# Nanobody design against a bacterial anti-sigma factor antagonist

Target, a bacterial anti-sigma factor antagonist: MFIKKELSKEQVLLKISLPLDGETAVTFQEYLDELLAGPHKIITFDLTEVKAINSSSLGKILLFRQKLIDQVRTFQIRGCSDQLYSVFKLILFDRIIDIKKERTITI

Starting nanobody (both chains numbered sequentially): EVQLVESGGGLVQPGGSLRLSCAASGGTISDAVIGWFRQAPGKEREFVAAILIIVNRKAYADSVKGRFTISADNSKNTAYLQMNSLKPEDTAVYYCAKLRSDFSFDWGQGTLVTVSS

All structures and outcomes here were predicted by a model, and none was checked by experiment.

## CDR2 and CDR3 contacts

The first step was I54H, in the binder's CDR2, where the isoleucine rested against S56 on a target helix. Per the model, the swap probably lowered affinity by a wide margin. The variant had no reliable pose, so its contacts could not be read. A polar, flat histidine may have fitted poorly where a branched aliphatic chain had been. The starting design remained the parent, the best design so far.

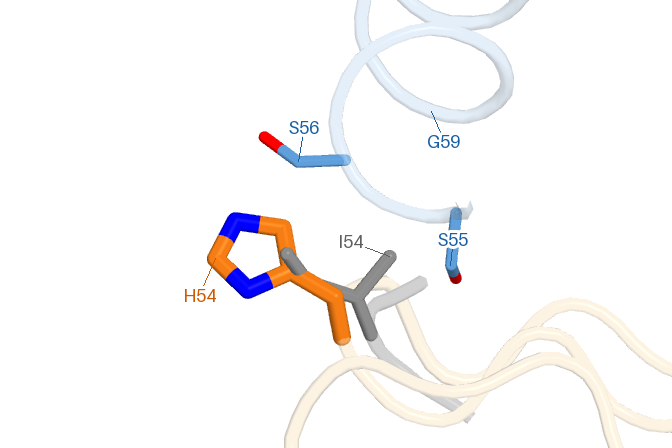
I54H near target S55, S56 and G59, with the old side chain in gray, the new one in orange and target residues in blue. Throughout, dashed lines are the polar contacts of just the one model drawn; the text counts only contacts that most of the models share.

Next came F103Y in CDR3. The phenylalanine lay between the target's loop residues K51 and A52 and its helix residues Q83, L84 and V87. Against the parent, F103Y likely won on predicted binding. Tyrosine kept those contacts, added target I53, and hydrogen-bonded to the backbone of target V50 and A52. The ring apparently preserved the hydrophobic fit while the hydroxyl found polar partners in the loop. This variant became the parent.

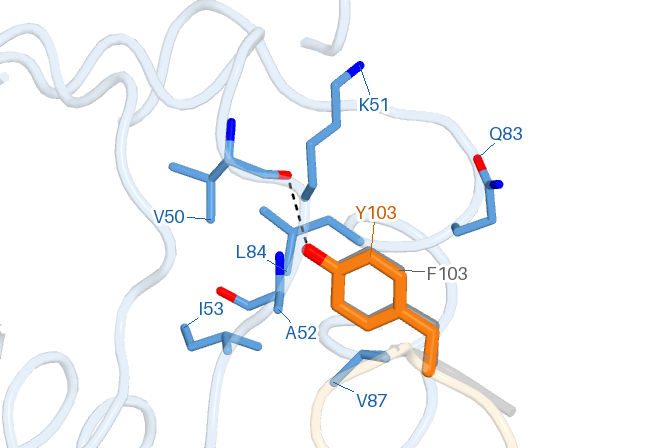
F103Y among target V50, K51, A52, I53, Q83, L84 and V87.

The third step paired A32S in CDR1 with R57W in CDR2. The alanine only grazed target S55. The arginine lay against target L92, F93 and I96 and hydrogen-bonded to the backbone of I91 and L92. For modelled binding, the pair was beneficial.

Serine also just grazed target S55. Tryptophan covered target L62, F93 and I96 and kept the bond to I91. Elsewhere, binder F37 met target L90, binder I54 regained target S56, and binder D62 formed a salt bridge with target R95. Binder V33 lost its backbone bond to target S55, and binder L52 left target I91 and F93. An indole plausibly suited this hydrophobic patch while still donating a hydrogen bond, but neither swap was tested alone. Both were carried forward.

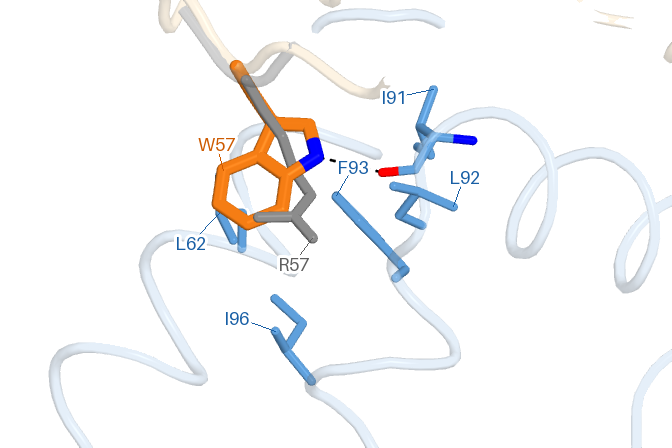
R57W beside target L62, I91, L92, F93 and I96.

L52V in CDR2 was then combined with S101L in CDR3. The leucine touched target S55 and L58, and the serine made a backbone-to-backbone hydrogen bond with target I53. Applied to the parent, the pair was predicted to disfavor binding strongly. Valine touched target L62 instead, and the new leucine met target N54 without the backbone bond. Despite some new contacts elsewhere, binder W57 and A59 lost their bond and packing, respectively, with target I91. Either valine's short reach or the disturbed backbone pairing could have been responsible. Neither swap was kept.

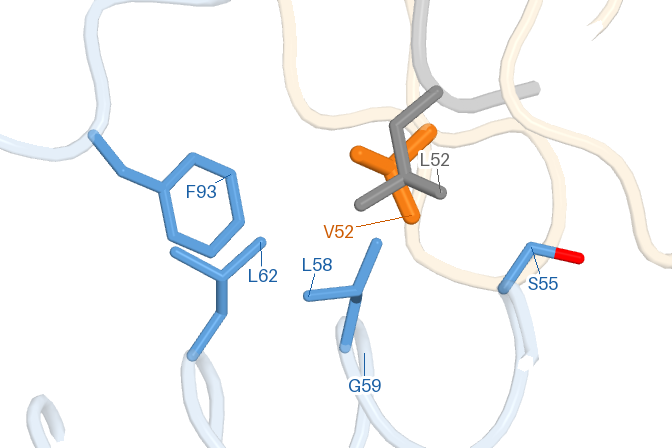
L52V near target S55, L58, G59, L62 and F93.

The following step was L52Y alone, replacing the same binder leucine that lay on target S55 and L58. Predicted binding after the swap was, tentatively, much reduced. The model could not place the variant with confidence. A rigid ring with a polar tip may have been too much for the space against the helix, and leucine stayed.

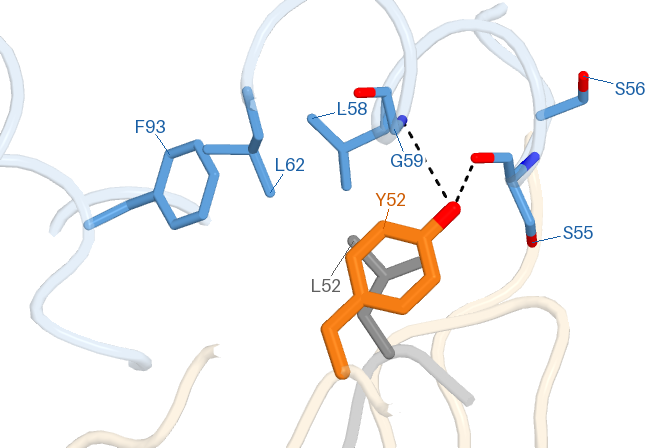
L52Y near target S55, S56, L58, G59, L62 and F93.

## CDR3 and its CDR1 and CDR2 neighbors

S101E changed the binder serine whose backbone paired with target I53. Per the model, it probably left affinity about where it was. Glutamate kept the backbone bond and lay against target I53 and N54, but brought its negative charge near target D21. Added packing and repulsion may have cancelled, or the side chain may have mattered little as long as the backbone bond survived. The parent was unchanged.

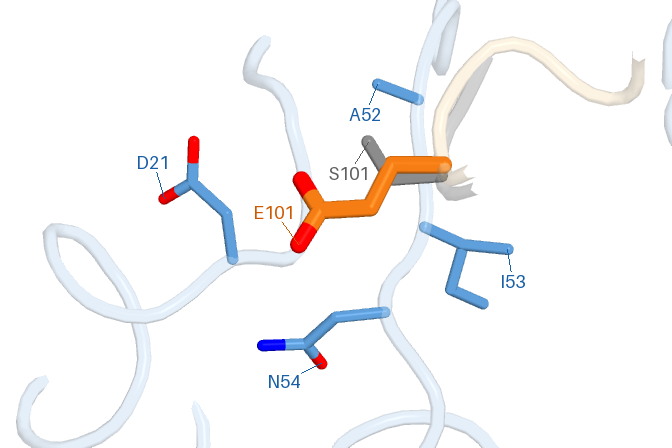
S101E beside target D21, A52, I53 and N54.

F105K, also in CDR3, replaced a phenylalanine that leaned on target L90. Against the parent, it was a likely win for computed binding. Lysine hardly reached L90, while binder V55 gained contact with target L63 and binder S101 with target N54. The lysine's own contacts did not explain the gain. Binder F37, F47 and A50 also covered target L90, so the ring may have been dispensable, and its removal may have let the binder settle differently. K105 joined the parent.

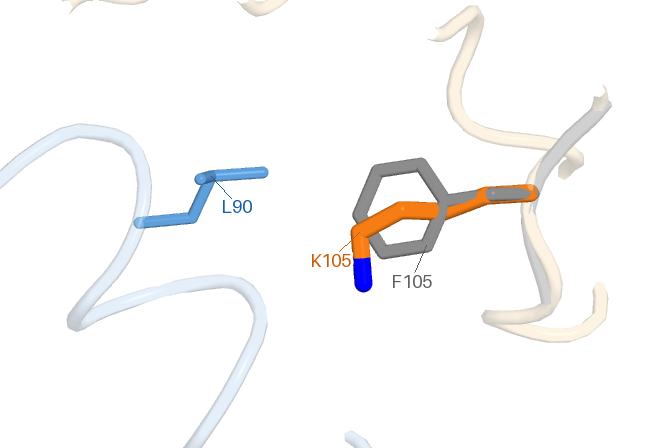
F105K next to target L90.

V33M in CDR1 came together with Y103W. The valine touched target I91. The tyrosine filled the site formed by target K51, A52, I53, Q83, L84 and V87 and bonded to the backbone of V50 and A52. For predicted binding, the pair was highly detrimental.

Methionine kept the I91 contact and made a backbone bond to target S55. Tryptophan touched the same residues as tyrosine but lost both hydrogen bonds, and binder W57 and A59 again lost their interactions with target I91. The extra bulk may have shifted the binder, though the blame could not be divided between the swaps. Both were dropped.

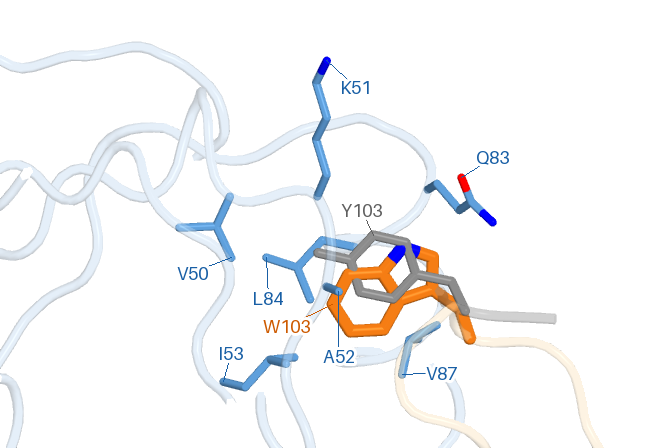
Y103W among target V50, K51, A52, I53, Q83, L84 and V87.

Another step joined D31S in CDR1 with L52F. The aspartate made a backbone hydrogen bond to target S55, and the leucine sat on target S55 and L58. Applied to the parent, these swaps heavily disfavored modelled binding.

Serine lost the bond and only brushed target S55 and S56. Phenylalanine spread over target S55, L58, G59, L62 and F93, but binder I54 left target S56, binder A59 left target I91, and binder K65 approached the like-charged target R95. The ring may have won its contacts by displacing its neighbors, although D31S could also have contributed. The parent stood.

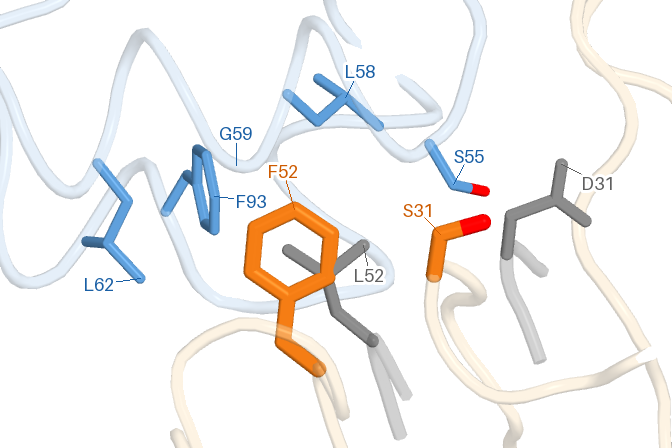
L52F and D31S, with target S55, L58, G59, L62 and F93.

## The aromatic sites

W57R and Y103F restored two starting residues. The tryptophan covered target L62, F93 and I96 and bonded to the I91 backbone, while the tyrosine sat in its site bonded to target V50 and A52. Computed binding after the double swap was tentatively reduced.

Arginine bonded to the backbone of target I91 and L92 but missed I96. Phenylalanine lost both hydrogen bonds and the contact with target I53. The loss agreed with the earlier single swap at binder position 103, so it could not establish how much W57 contributed. Both parent residues were retained.

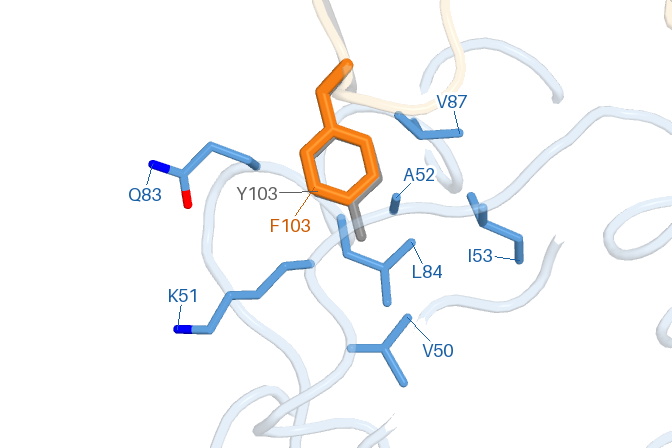
Y103F among target V50, K51, A52, I53, Q83, L84 and V87.

Y103K replaced that binder tyrosine, with its loop hydrogen bonds and its packing against target Q83, L84 and V87. Per the model, affinity probably fell sharply. No dependable pose emerged. Lysine may have put a charge into a partly hydrophobic site beside target K51, with no ring to fill it. The swap was discarded.

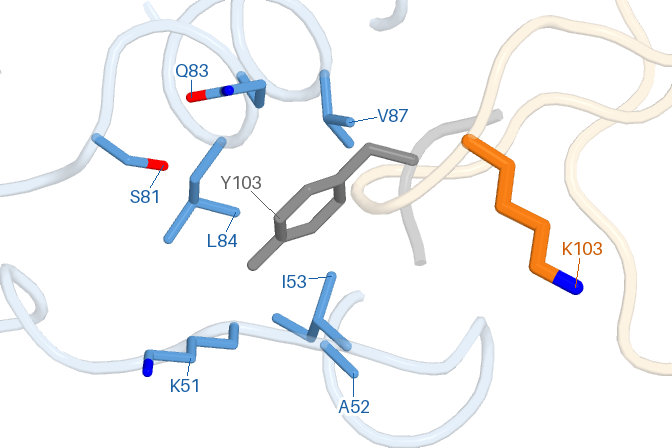
Y103K laid onto the earlier design's pose, with target K51, A52, I53, S81, Q83, L84 and V87.

Y103G removed the same side chain from between the target's loop and helix altogether. Against the parent, it likely lost on predicted binding. Glycine made only glancing contact with target Q83 and V87, and binder L99 picked up target L90. Lost packing and hydrogen bonds were the probable cost, though this was milder than with lysine, suggesting that a vacancy was easier to tolerate than a charge. Tyrosine stayed.

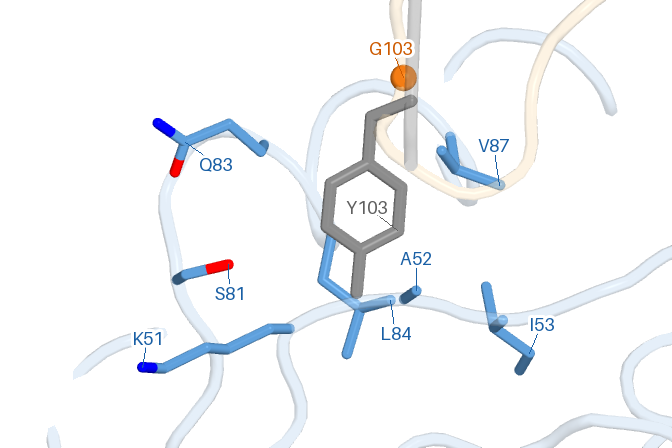
Y103G with target K51, A52, I53, S81, Q83, L84 and V87.

## Around the target's S55 helix

L52Q put a polar amide in place of the binder leucine on target S55 and L58. For computed binding, it was severely detrimental. The pose shifted, and glutamine lay against target G59 and L62. Binder D31 lost its bond to target S55, binder I54 lost target S56, and binder V55 lost target G59. The amide was probably a poor partner for target L58, which unsettled the surrounding contacts. It was not kept.

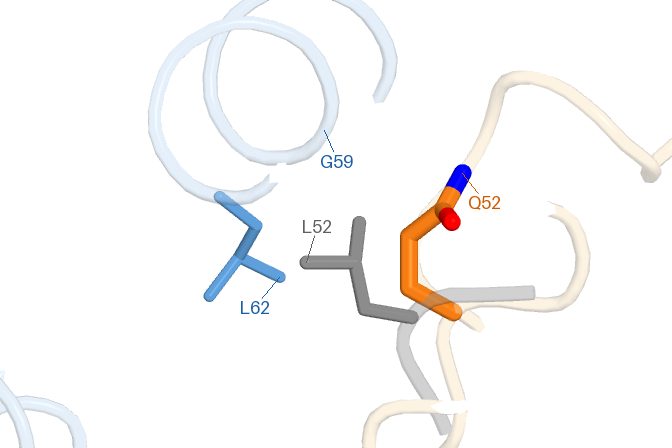
L52Q with target G59 and L62, the old binder laid onto the new pose.

V33R was tried with I54L. The valine touched target I91 and the isoleucine target S56. Applied to the parent, the pair was expected to disfavor binding greatly. Arginine left I91 and only skimmed target S55, L58 and V87, while the new leucine still touched S56. Binder L52 traded target S55 for I91, and binder V55 lost target L63. A long, charged chain among hydrophobic residues was a plausible cause, but I54L could not be cleared. Neither was carried forward.

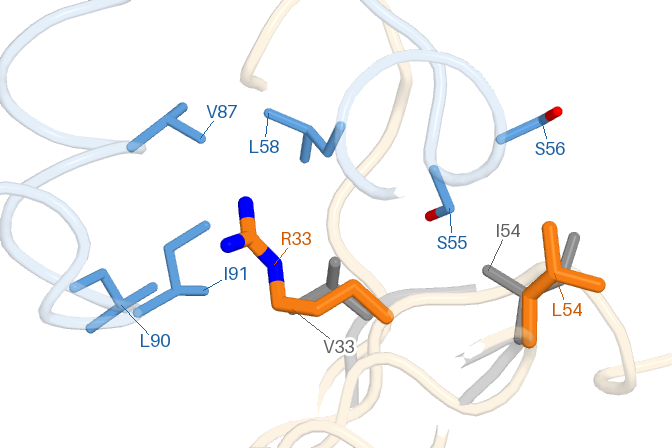
V33R and I54L near target S55, S56, L58, V87, L90 and I91.

S32D changed the CDR1 serine that grazed target S55. Modelled binding after the swap was tentatively lower. Aspartate gained a backbone hydrogen bond to S55, so the contacts did not account for the loss. A second negative charge beside binder D31 may have been unfavorable. Serine remained.

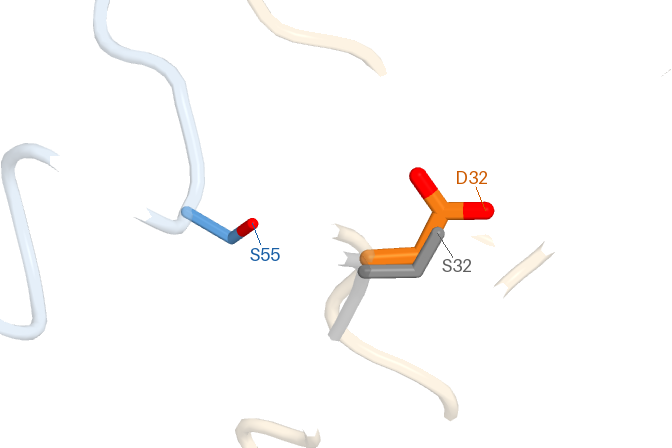
S32D next to target S55.

L52I moved the branch point of the binder side chain that lay on target S55 and L58. Per the model, it probably lowered affinity, though less than the other variants at this position had. Isoleucine kept target L58 and reached I91 and F93 but left S55, and binder V55 lost target L63. With size and hydrophobicity unchanged, shape was the likely cause. The parent was retained.

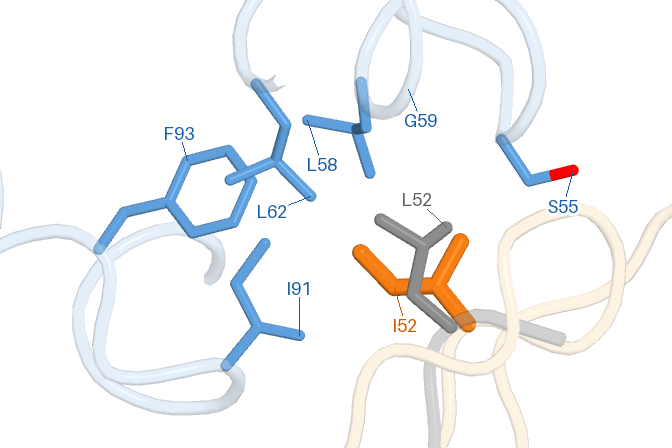
L52I near target S55, L58, G59, L62, I91 and F93.

## The whole interface

The best design carried A32S, R57W, F103Y and F105K. It was predicted to bind far better than the starting nanobody, with a confidently modelled interface.

Final nanobody: EVQLVESGGGLVQPGGSLRLSCAASGGTISDSVIGWFRQAPGKEREFVAAILIIVNWKAYADSVKGRFTISADNSKNTAYLQMNSLKPEDTAVYYCAKLRSDYSKDWGQGTLVTVSS

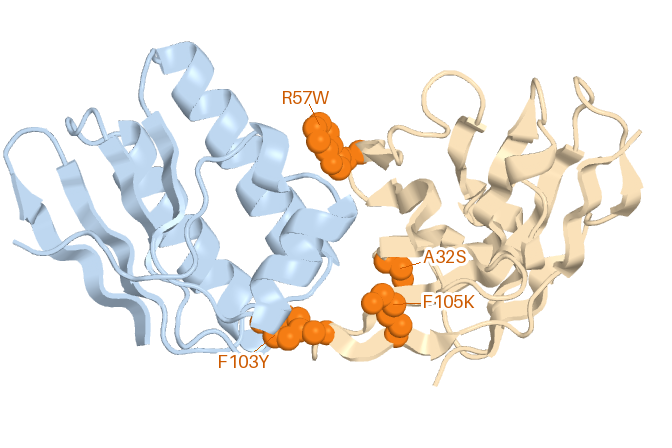
The whole final complex, with the target in pale blue, the binder in pale orange and the side chains that differ from the start as orange spheres.

For this target, the predictions favored tyrosine at binder position 103, with its ring against target Q83, L84 and V87 and hydrogen bonds to the backbone of target V50 and A52. They favored leucine at binder position 52, against target S55 and L58, since every smaller, aromatic, polar or differently branched replacement belonged to a poorer design. Tryptophan at binder position 57 appeared to suit target L62, F93 and I96, though it was never tested alone.

Around these, the favored design kept hydrophobic V33, I54 and V55 against the target's helices, and F37, F47 and A50 over target L90, with lysine preferred to phenylalanine at binder position 105. It also kept backbone bonds from binder D31 to target S55 and from binder S101 to target I53, and the salt bridge from binder D62 to target R95.

The predictions argued against lysine or glycine at binder position 103, histidine at 54 and aspartate at 32. From paired swaps only, they also cautioned against larger residues at binder position 33 and tryptophan at 103. Extra contacts at one position were no guarantee of better predicted binding, especially when neighboring residues lost theirs.